Researcher: The target is a DUF458 domain-containing protein from Sulfoacidibacillus: MRFMSPTKGNMTMDDVAADISAYIAEQSEDRYRLIVGSDSQPHLARQSTLFVTAIVVHRVGKGARFYILKRPYKRPIPLRQRIFMEASMALEIVHELEKALGPHRVALPIEVHLDVGEDGETKALIKDLIGWVTQSGYLPKIKPESFGASKVADRYSKS

The starting design is a 63-residue minibinder: MKEELKEKIREIFMEKLDKGFEKFEKKLKGVKDKKVENELQSAYMKFLFKEVNKLKKILDKIK

In silico complex, binder last:
């Protein structure tokens, strides 16, 4: 499992956890949000789907670091299934991130950003997804508060 | 080596979710009652939750 960071390049999950810990320690008086978001893009011409998961450590009002994982899947996946698989992957990543953060004693709650909203095709999924994320011990966010993982660079690159 | 095994297990997990979704979509075919649709969706979500928890346990055993 390898993440790409614009500032640090290719990283393991242990590298990501260490970088998050160091980033927080540099300005320990600031407030931080720890976020995991996932989205997906079908590539019908290639008969595949690209799943993207982002880990974000946001220094509120000042900046962020982010770490991108791309996982290709060898079949095109319909929208409803993509949403479920995005949530599954995000929860797996959050679990691995928590394990990696344990030695660094980072105790921030983790937000899970779901690519669903009250408008459109995915509305019917919201209740079940919120329940699943909450039951797993994390803070669910939906649109418009949530962001797609593939768009994390645009959202946070200006800091 | 161990990271390759973990990635293989993740691939198998993704295929299992994909096959489980095919069964779910087949059951949805022709369903027009929204209450029945929601019940089928909730059953599929329980399946996903169970499979994610199994995956977490398996990966935790591989160091």
């Amino acid at each position: 499992m390898r993440f790409m960071s614009p500032t640090k390049g290719n990283m393991t999950m242990d590298d990501v956890a260490a970088d998050i810990s160091a980033y927080i320690a540099e300005q320990s008086e600031d407030r931080y949000r720890l976020i995991v978001g996932s989205d997906s893009q079908p590539h019908l011409a290639r008969q595949s789907t690209l799943f993207v998961t982002a880990i974000v450590v946001h220094r509120v009002g000042k900046g962020a670091r982010f770490y991108i994982l791309k996982r290709p899947y060898k079949r095109p996946i319909p929208l409803r299934q993509r949403i479920f698989m995005e949530a599954s992957m995000a929860l797996e990543i959050v679990h691995e991130l928590e394990k990696a953060l344990g030695p660094h004693r980072v105790a921030l709650p983790i937000e899970v950003h779901l690519d669903v909203g009250e408008d459109g095709e995915t509305k019917a999924l919201i209740k079940d997804l919120i329940g699943w994320v909450t039951q797993s011990g994390y803070l669910p966010k939906i649109k418009p508060e949530s962001f797609g993982a593939s768009k994390v660079a645009d959202r946070y690159s200006k800091s | 080596m161990k990271e390759e095994l973990k990635e293989k297990i993740r691939e198998i997990f993704m295929e299992k979710l994909d096959k489980g979704f095919e069964k779910f979509e087949k059951k949805l075919k022709g369903v027009k009652d929204k209450k029945v649709e929601n019940e089928l969706q909730s059953a599929y979500m329980k399946f996903l939750f169970k499979e994610v928890n199994k995956l977490k346990k398996i990966l935790d055993k591989i160091k």

What is the site like?

Modeller: It is mostly helical, with the target's hydrophobic F84, M85, M89, L129 and W132 among polar and charged residues such as R80, S88, E92, H95 and D128. The starting design has no reliable placement there. All structures and binding outcomes here are predictions, with no affinity measurements behind them. Each round is compared with the baseline, the best design so far.

Researcher: What does F to I at position 49 do?

Modeller: Predicted affinity increases, and this becomes the baseline. The binder now takes a defined position, with I49 on its second helix against target W132. A smaller aliphatic side chain may fit beside that ring more easily.

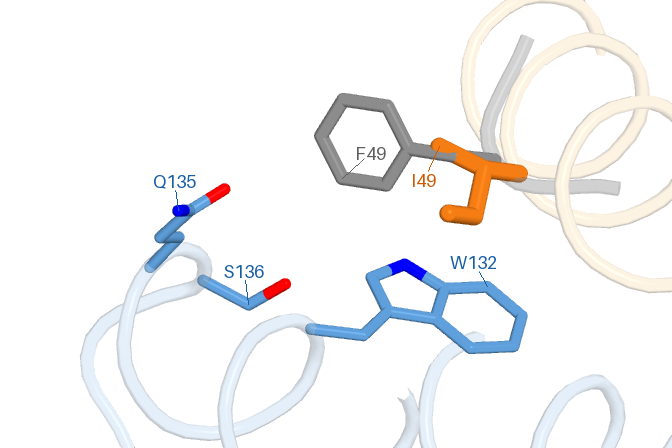
F to I at position 49, with the old side chain gray, the new one orange, and target W132, Q135 and S136 blue. Here and below, any dashes link polar atoms that lie close in one sampled model; a bond that most other predictions lack is treated as absent in the text.

Researcher: And E to L at position 25, in the first helix?

Modeller: It is predicted to weaken binding greatly. Binder E25 only grazes target Q81, yet with leucine the placement becomes uncertain. That faint contact does not explain the loss.

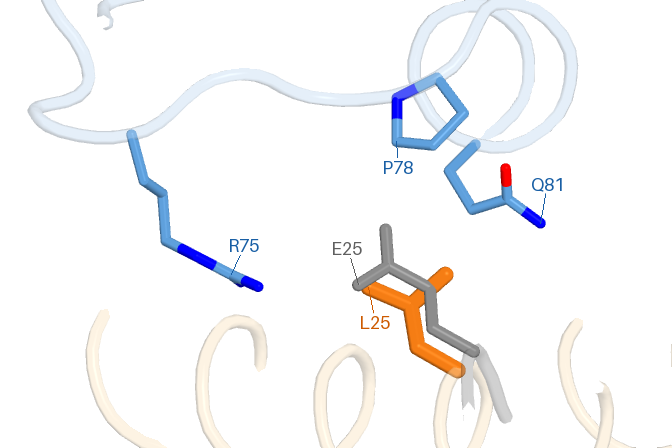
E to L at position 25, near target R75, P78 and Q81.

Researcher: What about E to Q at position 15 with Y to E at position 44?

Modeller: Predicted affinity decreases sharply. In the baseline, binder E15 forms a salt bridge with target K74, and binder Y44 rests against target F84. Removing both the charge and the ring leaves no dependable pose, and either could be responsible.

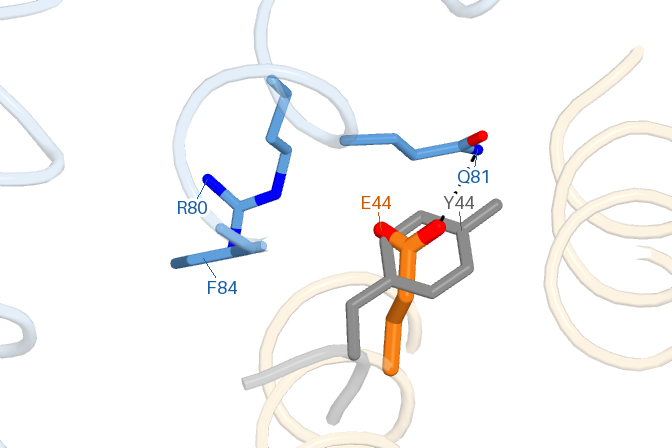
Y to E at position 44, near target R80, Q81 and F84.

Researcher: How does D to L at position 60 fare?

Modeller: The variant is predicted to bind far more weakly. Binder D60, near the second helix's end, hydrogen-bonds to target H95 and pairs with target K99, despite the target's acidic E96 nearby. Leucine can make neither polar interaction, which may be why the pose becomes unreliable.

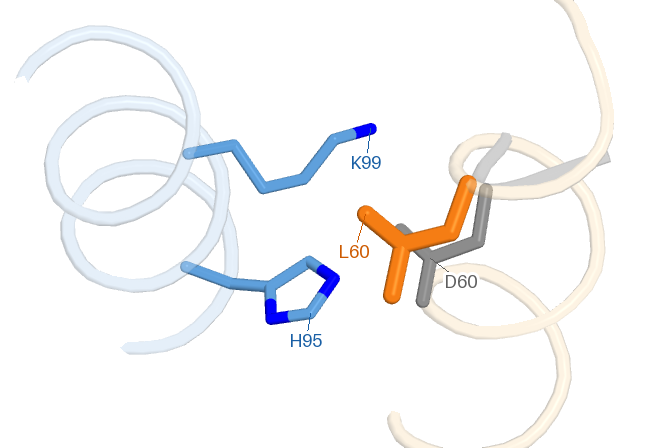
D to L at position 60, overlaid on the earlier pose beside target H95 and K99.

Researcher: And M to K at position 45 with L to I at position 48?

Modeller: Together they are predicted to impair binding severely. Both original second-helix residues touch target F84 and W132, and the methionine also reaches target D128 and L129. No clear placement survives. Burying lysine there is plausibly costly, though isoleucine's share is unknown.

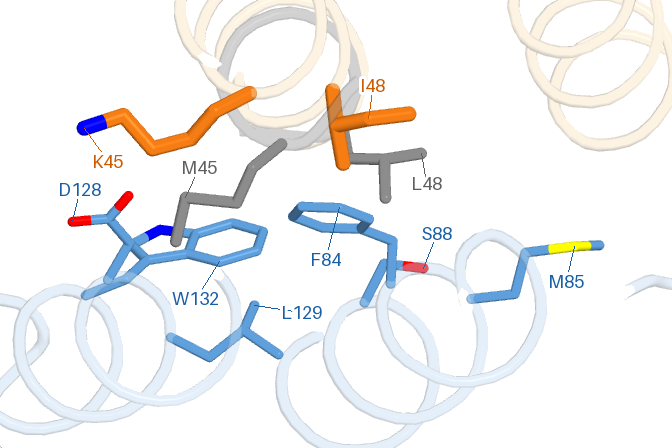
M to K at position 45 and L to I at position 48, near target F84, D128, L129 and W132.

Researcher: What of M to L at position 45 with V to I at position 52?

Modeller: Predicted affinity drops steeply. Binder V52 sits against target S88 and W132, adjoining the patch under binder M45. Both substitutions remain hydrophobic, yet the pose is lost, suggesting that shape matters here.

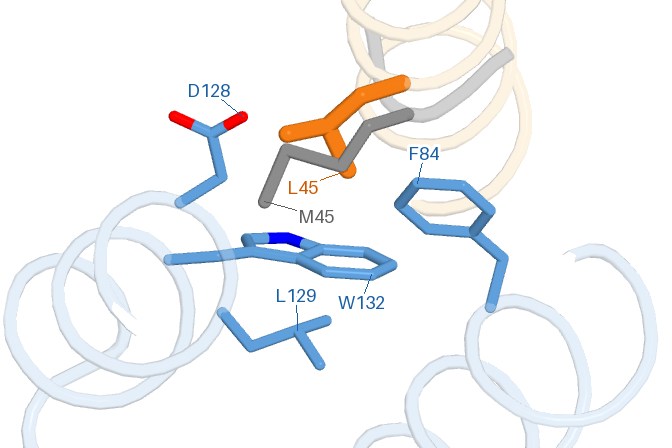
M to L at position 45, near target F84, D128, L129 and W132.

Researcher: And Q to Y at position 41 with I to Y at position 49?

Modeller: This pair is predicted to weaken binding. Binder Q41 lightly brushes target R80, F84 and L125, while binder I49 meets target W132. With the tyrosines, the placement is uncertain, perhaps because one or both rings crowd the interface.

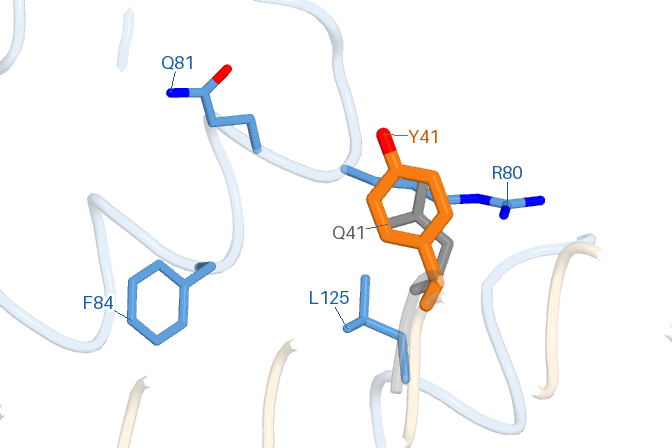
Q to Y at position 41, near target R80, Q81, F84 and L125.

Researcher: What happens with L to F at position 59?

Modeller: Predicted affinity decreases. Late in the second helix, leucine skims target E92, E96 and K99, whereas phenylalanine presses against E96. A nonpolar ring is probably a poor partner for that carboxylate.

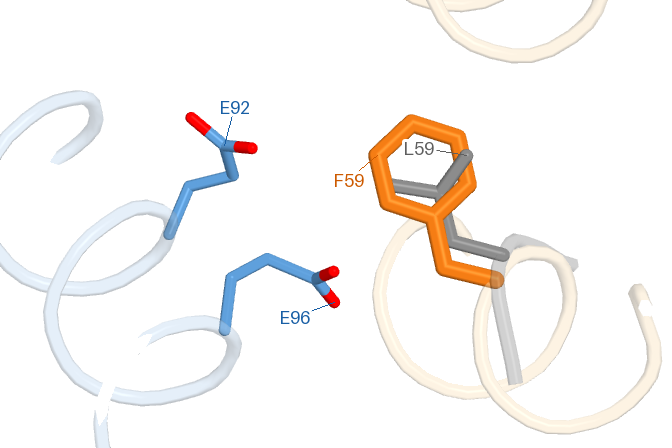
L to F at position 59, near target E92 and E96.

Researcher: And V to I at position 52 alone?

Modeller: It is predicted to bind much more weakly. Valine's fit against target S88 and W132 gives way to an unreliable pose, so the longer branch may be awkward here. This substitution could account for the earlier paired loss, leaving leucine at binder position 45 unjudged.

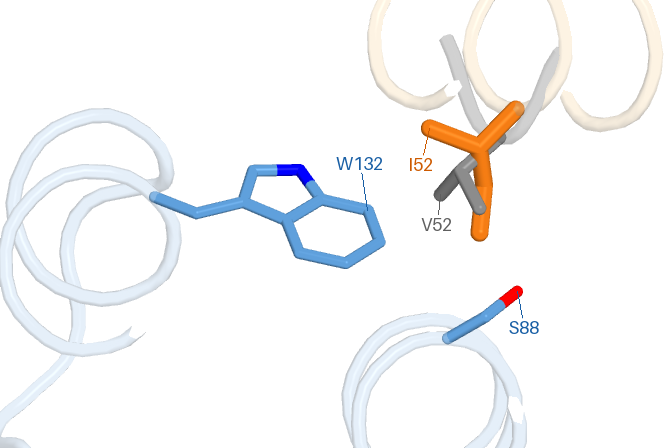
V to I at position 52, near target S88 and W132.

Researcher: What about E to G at position 37, in the second helix?

Modeller: That is predicted to impair binding. Glutamate has a glancing contact with target R80, while glycine has no lasting contact. Lost charge attraction or a less stable helix could explain it.

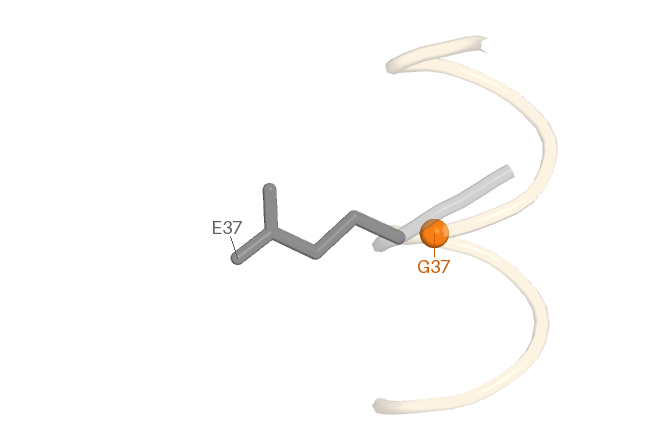
E to G at position 37, with the old binder overlaid on the new pose and no target residue close enough to draw.

Researcher: And K to Q at position 56, on the same helix?

Modeller: Predicted affinity increases greatly, and Q56 joins I49 in the baseline. Glutamine keeps lysine's contact with target H95 and adds a hydrogen bond to target E96. The binder also shifts: its L17 meets target F84 and M85, and its Q41 meets target L125. Binder M14 leaves target M89, and binder R10 leaves target M1 and the similarly charged R71. The gain may reflect this whole rearrangement.

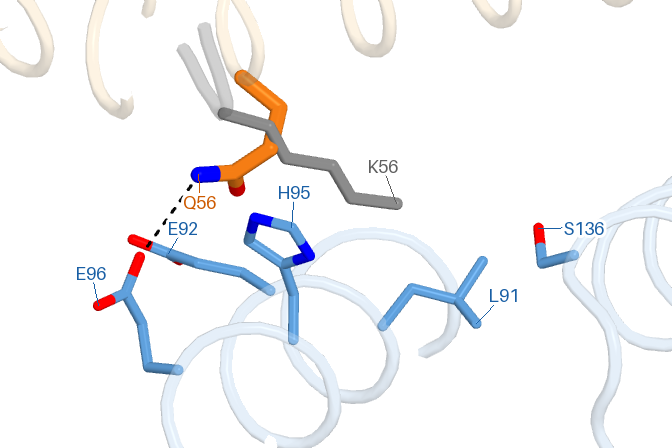
K to Q at position 56, near target L91, E92, H95 and E96.

Researcher: How does M to P at position 14 fare?

Modeller: It is predicted to weaken binding greatly. Methionine lies against target Y73 and M85, while proline only grazes target Y73 and R75. Proline probably also distorts the first helix, and a new hydrogen bond from binder Q56 to target H95 does not compensate.

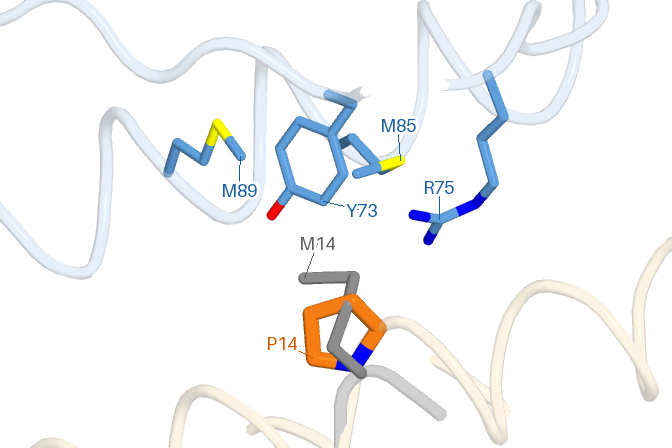
M to P at position 14, near target Y73, R75, M85 and M89.

Researcher: And E to R at position 37 with I to F at position 49?

Modeller: Predicted affinity falls sharply. In this baseline, binder E37 forms a salt bridge with target R80, whereas arginine finds no stable partner. Phenylalanine reaches beyond target W132 to F84, D128 and L129, but binder L17 loses its hydrophobic contacts and binder D18 its bridge to target R75. Broader contact at one position need not help the whole interface.

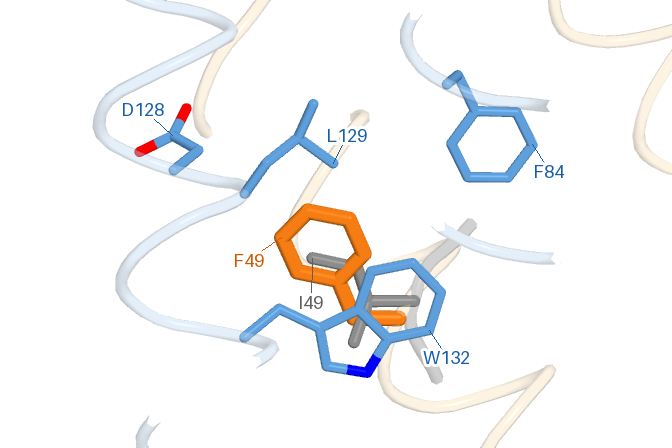
I to F at position 49, near target F84, D128, L129 and W132.

Researcher: What about F to W at position 21 with V to A at position 52?

Modeller: The design is predicted to bind far more weakly. On the first helix, tryptophan keeps phenylalanine's contacts with target R80, Q81 and F84. Alanine keeps target W132 but loses valine's contact with F84, and binder Q56 loses its bond to target E96. Either a cavity or an oversized ring could be at fault.

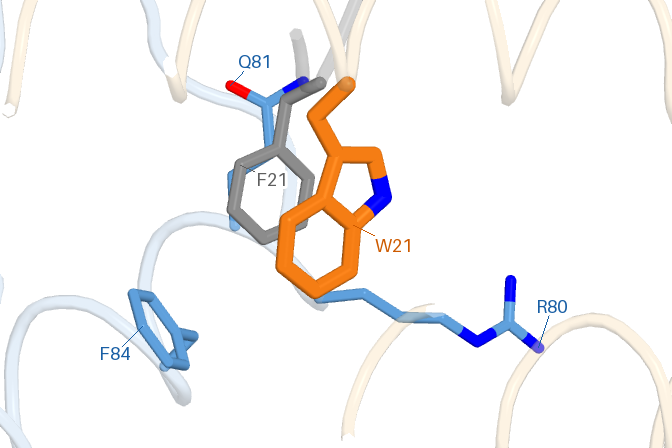
F to W at position 21, near target R80, Q81 and F84.

Researcher: And D to V at position 18 with S to P at position 42?

Modeller: Predicted affinity is essentially unchanged, so the baseline stays. On the first helix, valine trades aspartate's salt bridge to target R75 and hydrogen bond to Q81 for packing against target Q81, F84 and M85, while binder L17 loses hold of the latter pair. On the second, proline gives up serine's hydrogen bond to target D128. Gains and losses may cancel.

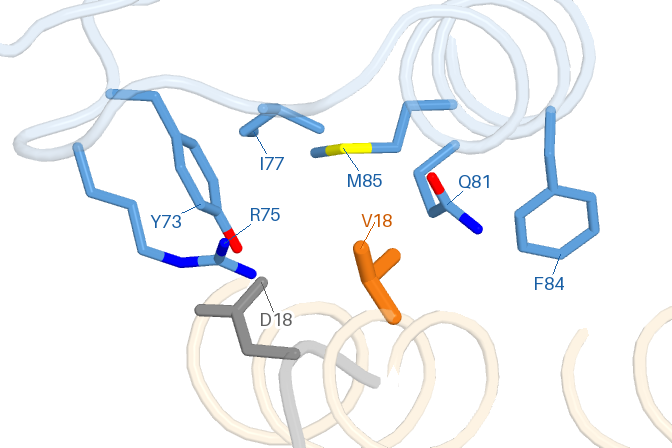
D to V at position 18, near target R75, Q81, F84 and M85.

Researcher: What does N to H at position 53 do?

Modeller: It is predicted to impair binding severely. This second-helix asparagine hydrogen-bonds to target W132, while histidine makes no persistent contact. The binder moves, separating its L17 from target F84 and its S42 from target D128. The small amide may help hold the alignment.

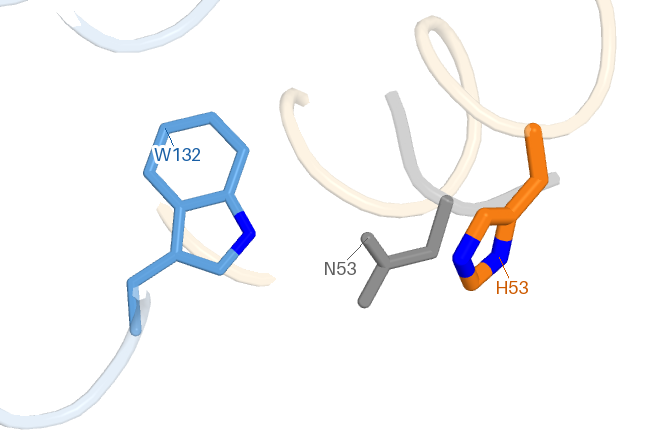
N to H at position 53, near target W132.

Researcher: And M to Y at position 14 with V to H at position 52?

Modeller: The pair is predicted to strengthen binding, and both enter the baseline. Tyrosine keeps target Y73 and M85 and adds S88 and M89. Histidine keeps target W132, leaves F84, and adds S88, L91 and E92. Each hydrogen-bonds to target S88, so polar rings appear to suit a hydroxyl amid hydrophobic neighbours, though neither earns separate credit. Binder E7 also gains a salt bridge to target R71, while binder Q56 loses its bond to target E96.

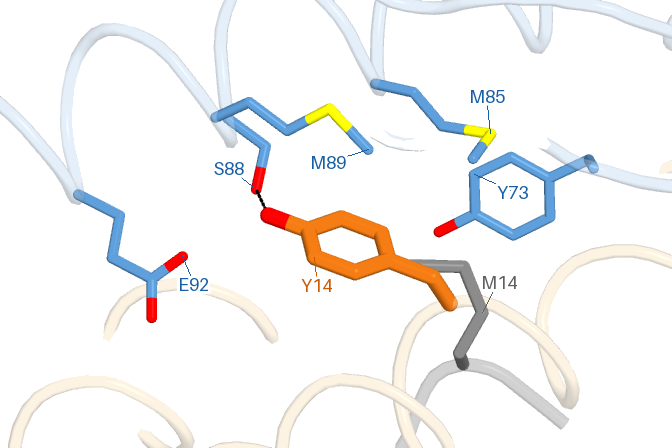
M to Y at position 14, near target Y73, M85, S88 and M89.

Researcher: What about E to R at position 37 alone?

Modeller: Predicted affinity decreases greatly. Glutamate only brushes target R80 here, and arginine holds no contact, plausibly because the positive charges repel. Farther away, binder E7 loses its bridge to target R71, and binder Y14 its packing against target S88.

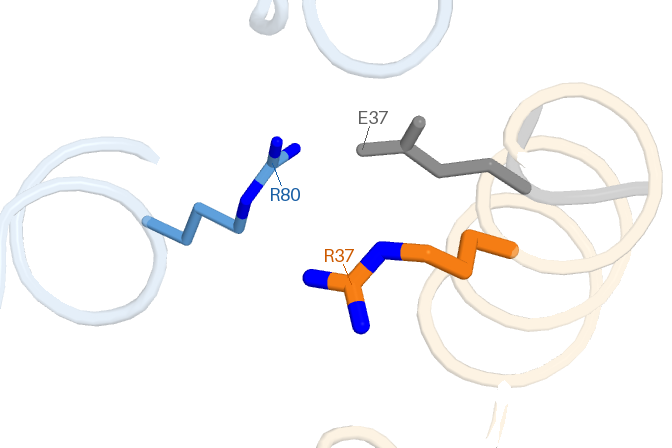
E to R at position 37, near target R80.

Researcher: And Y to P at position 14?

Modeller: The variant is predicted to bind more weakly. Proline retains only target Y73, giving up M85, M89 and the hydrogen bond to S88. As before, short reach and helix strain are likely causes.

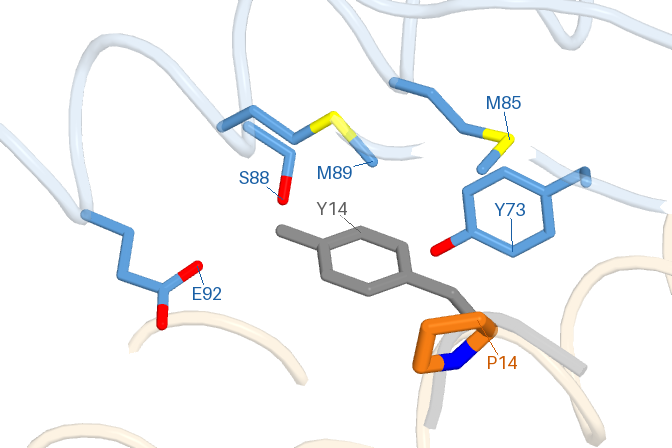
Y to P at position 14, near target Y73, M85, S88 and M89.

Researcher: Which design is best overall?

Modeller: The one carrying Y14, I49, H52 and Q56, which has a confidently modelled interface and is predicted to bind far more tightly than the start: MKEELKEKIREIFYEKLDKGFEKFEKKLKGVKDKKVENELQSAYMKFLIKEHNKLQKILDKIK

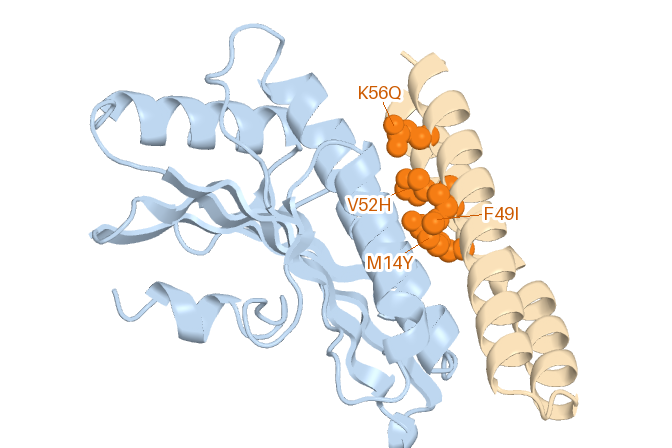
The final complex, with the target pale blue, the binder pale orange, and side chains that differ from the start as orange spheres.

Researcher: What does this target want from a binder?

Modeller: The predictions favor a closely fitted hydrophobic centre, with binder F13, L17, F21, M45 and L48 around target F84, and isoleucine at binder position 49 against target W132. Beside it, they favor rings that can also hydrogen-bond to target S88, supplied together by binder Y14 and H52.

At the rim, they favor neutral glutamine over lysine at binder position 56, beside target H95. They also favor acids facing the target's basic residues: binder E7 near R71, E15 near R75, E25 and E37 near R80, and D60 near K99. Binder D18 and S42 appear more negotiable, at least when changed together.

They disfavor proline at binder position 14, arginine or glycine at 37, isoleucine at 52, histidine at 53, phenylalanine at 59, and leucine in place of the acids at 25 and 60. Even a conservative substitution, or one at a faint contact, can carry a large predicted cost.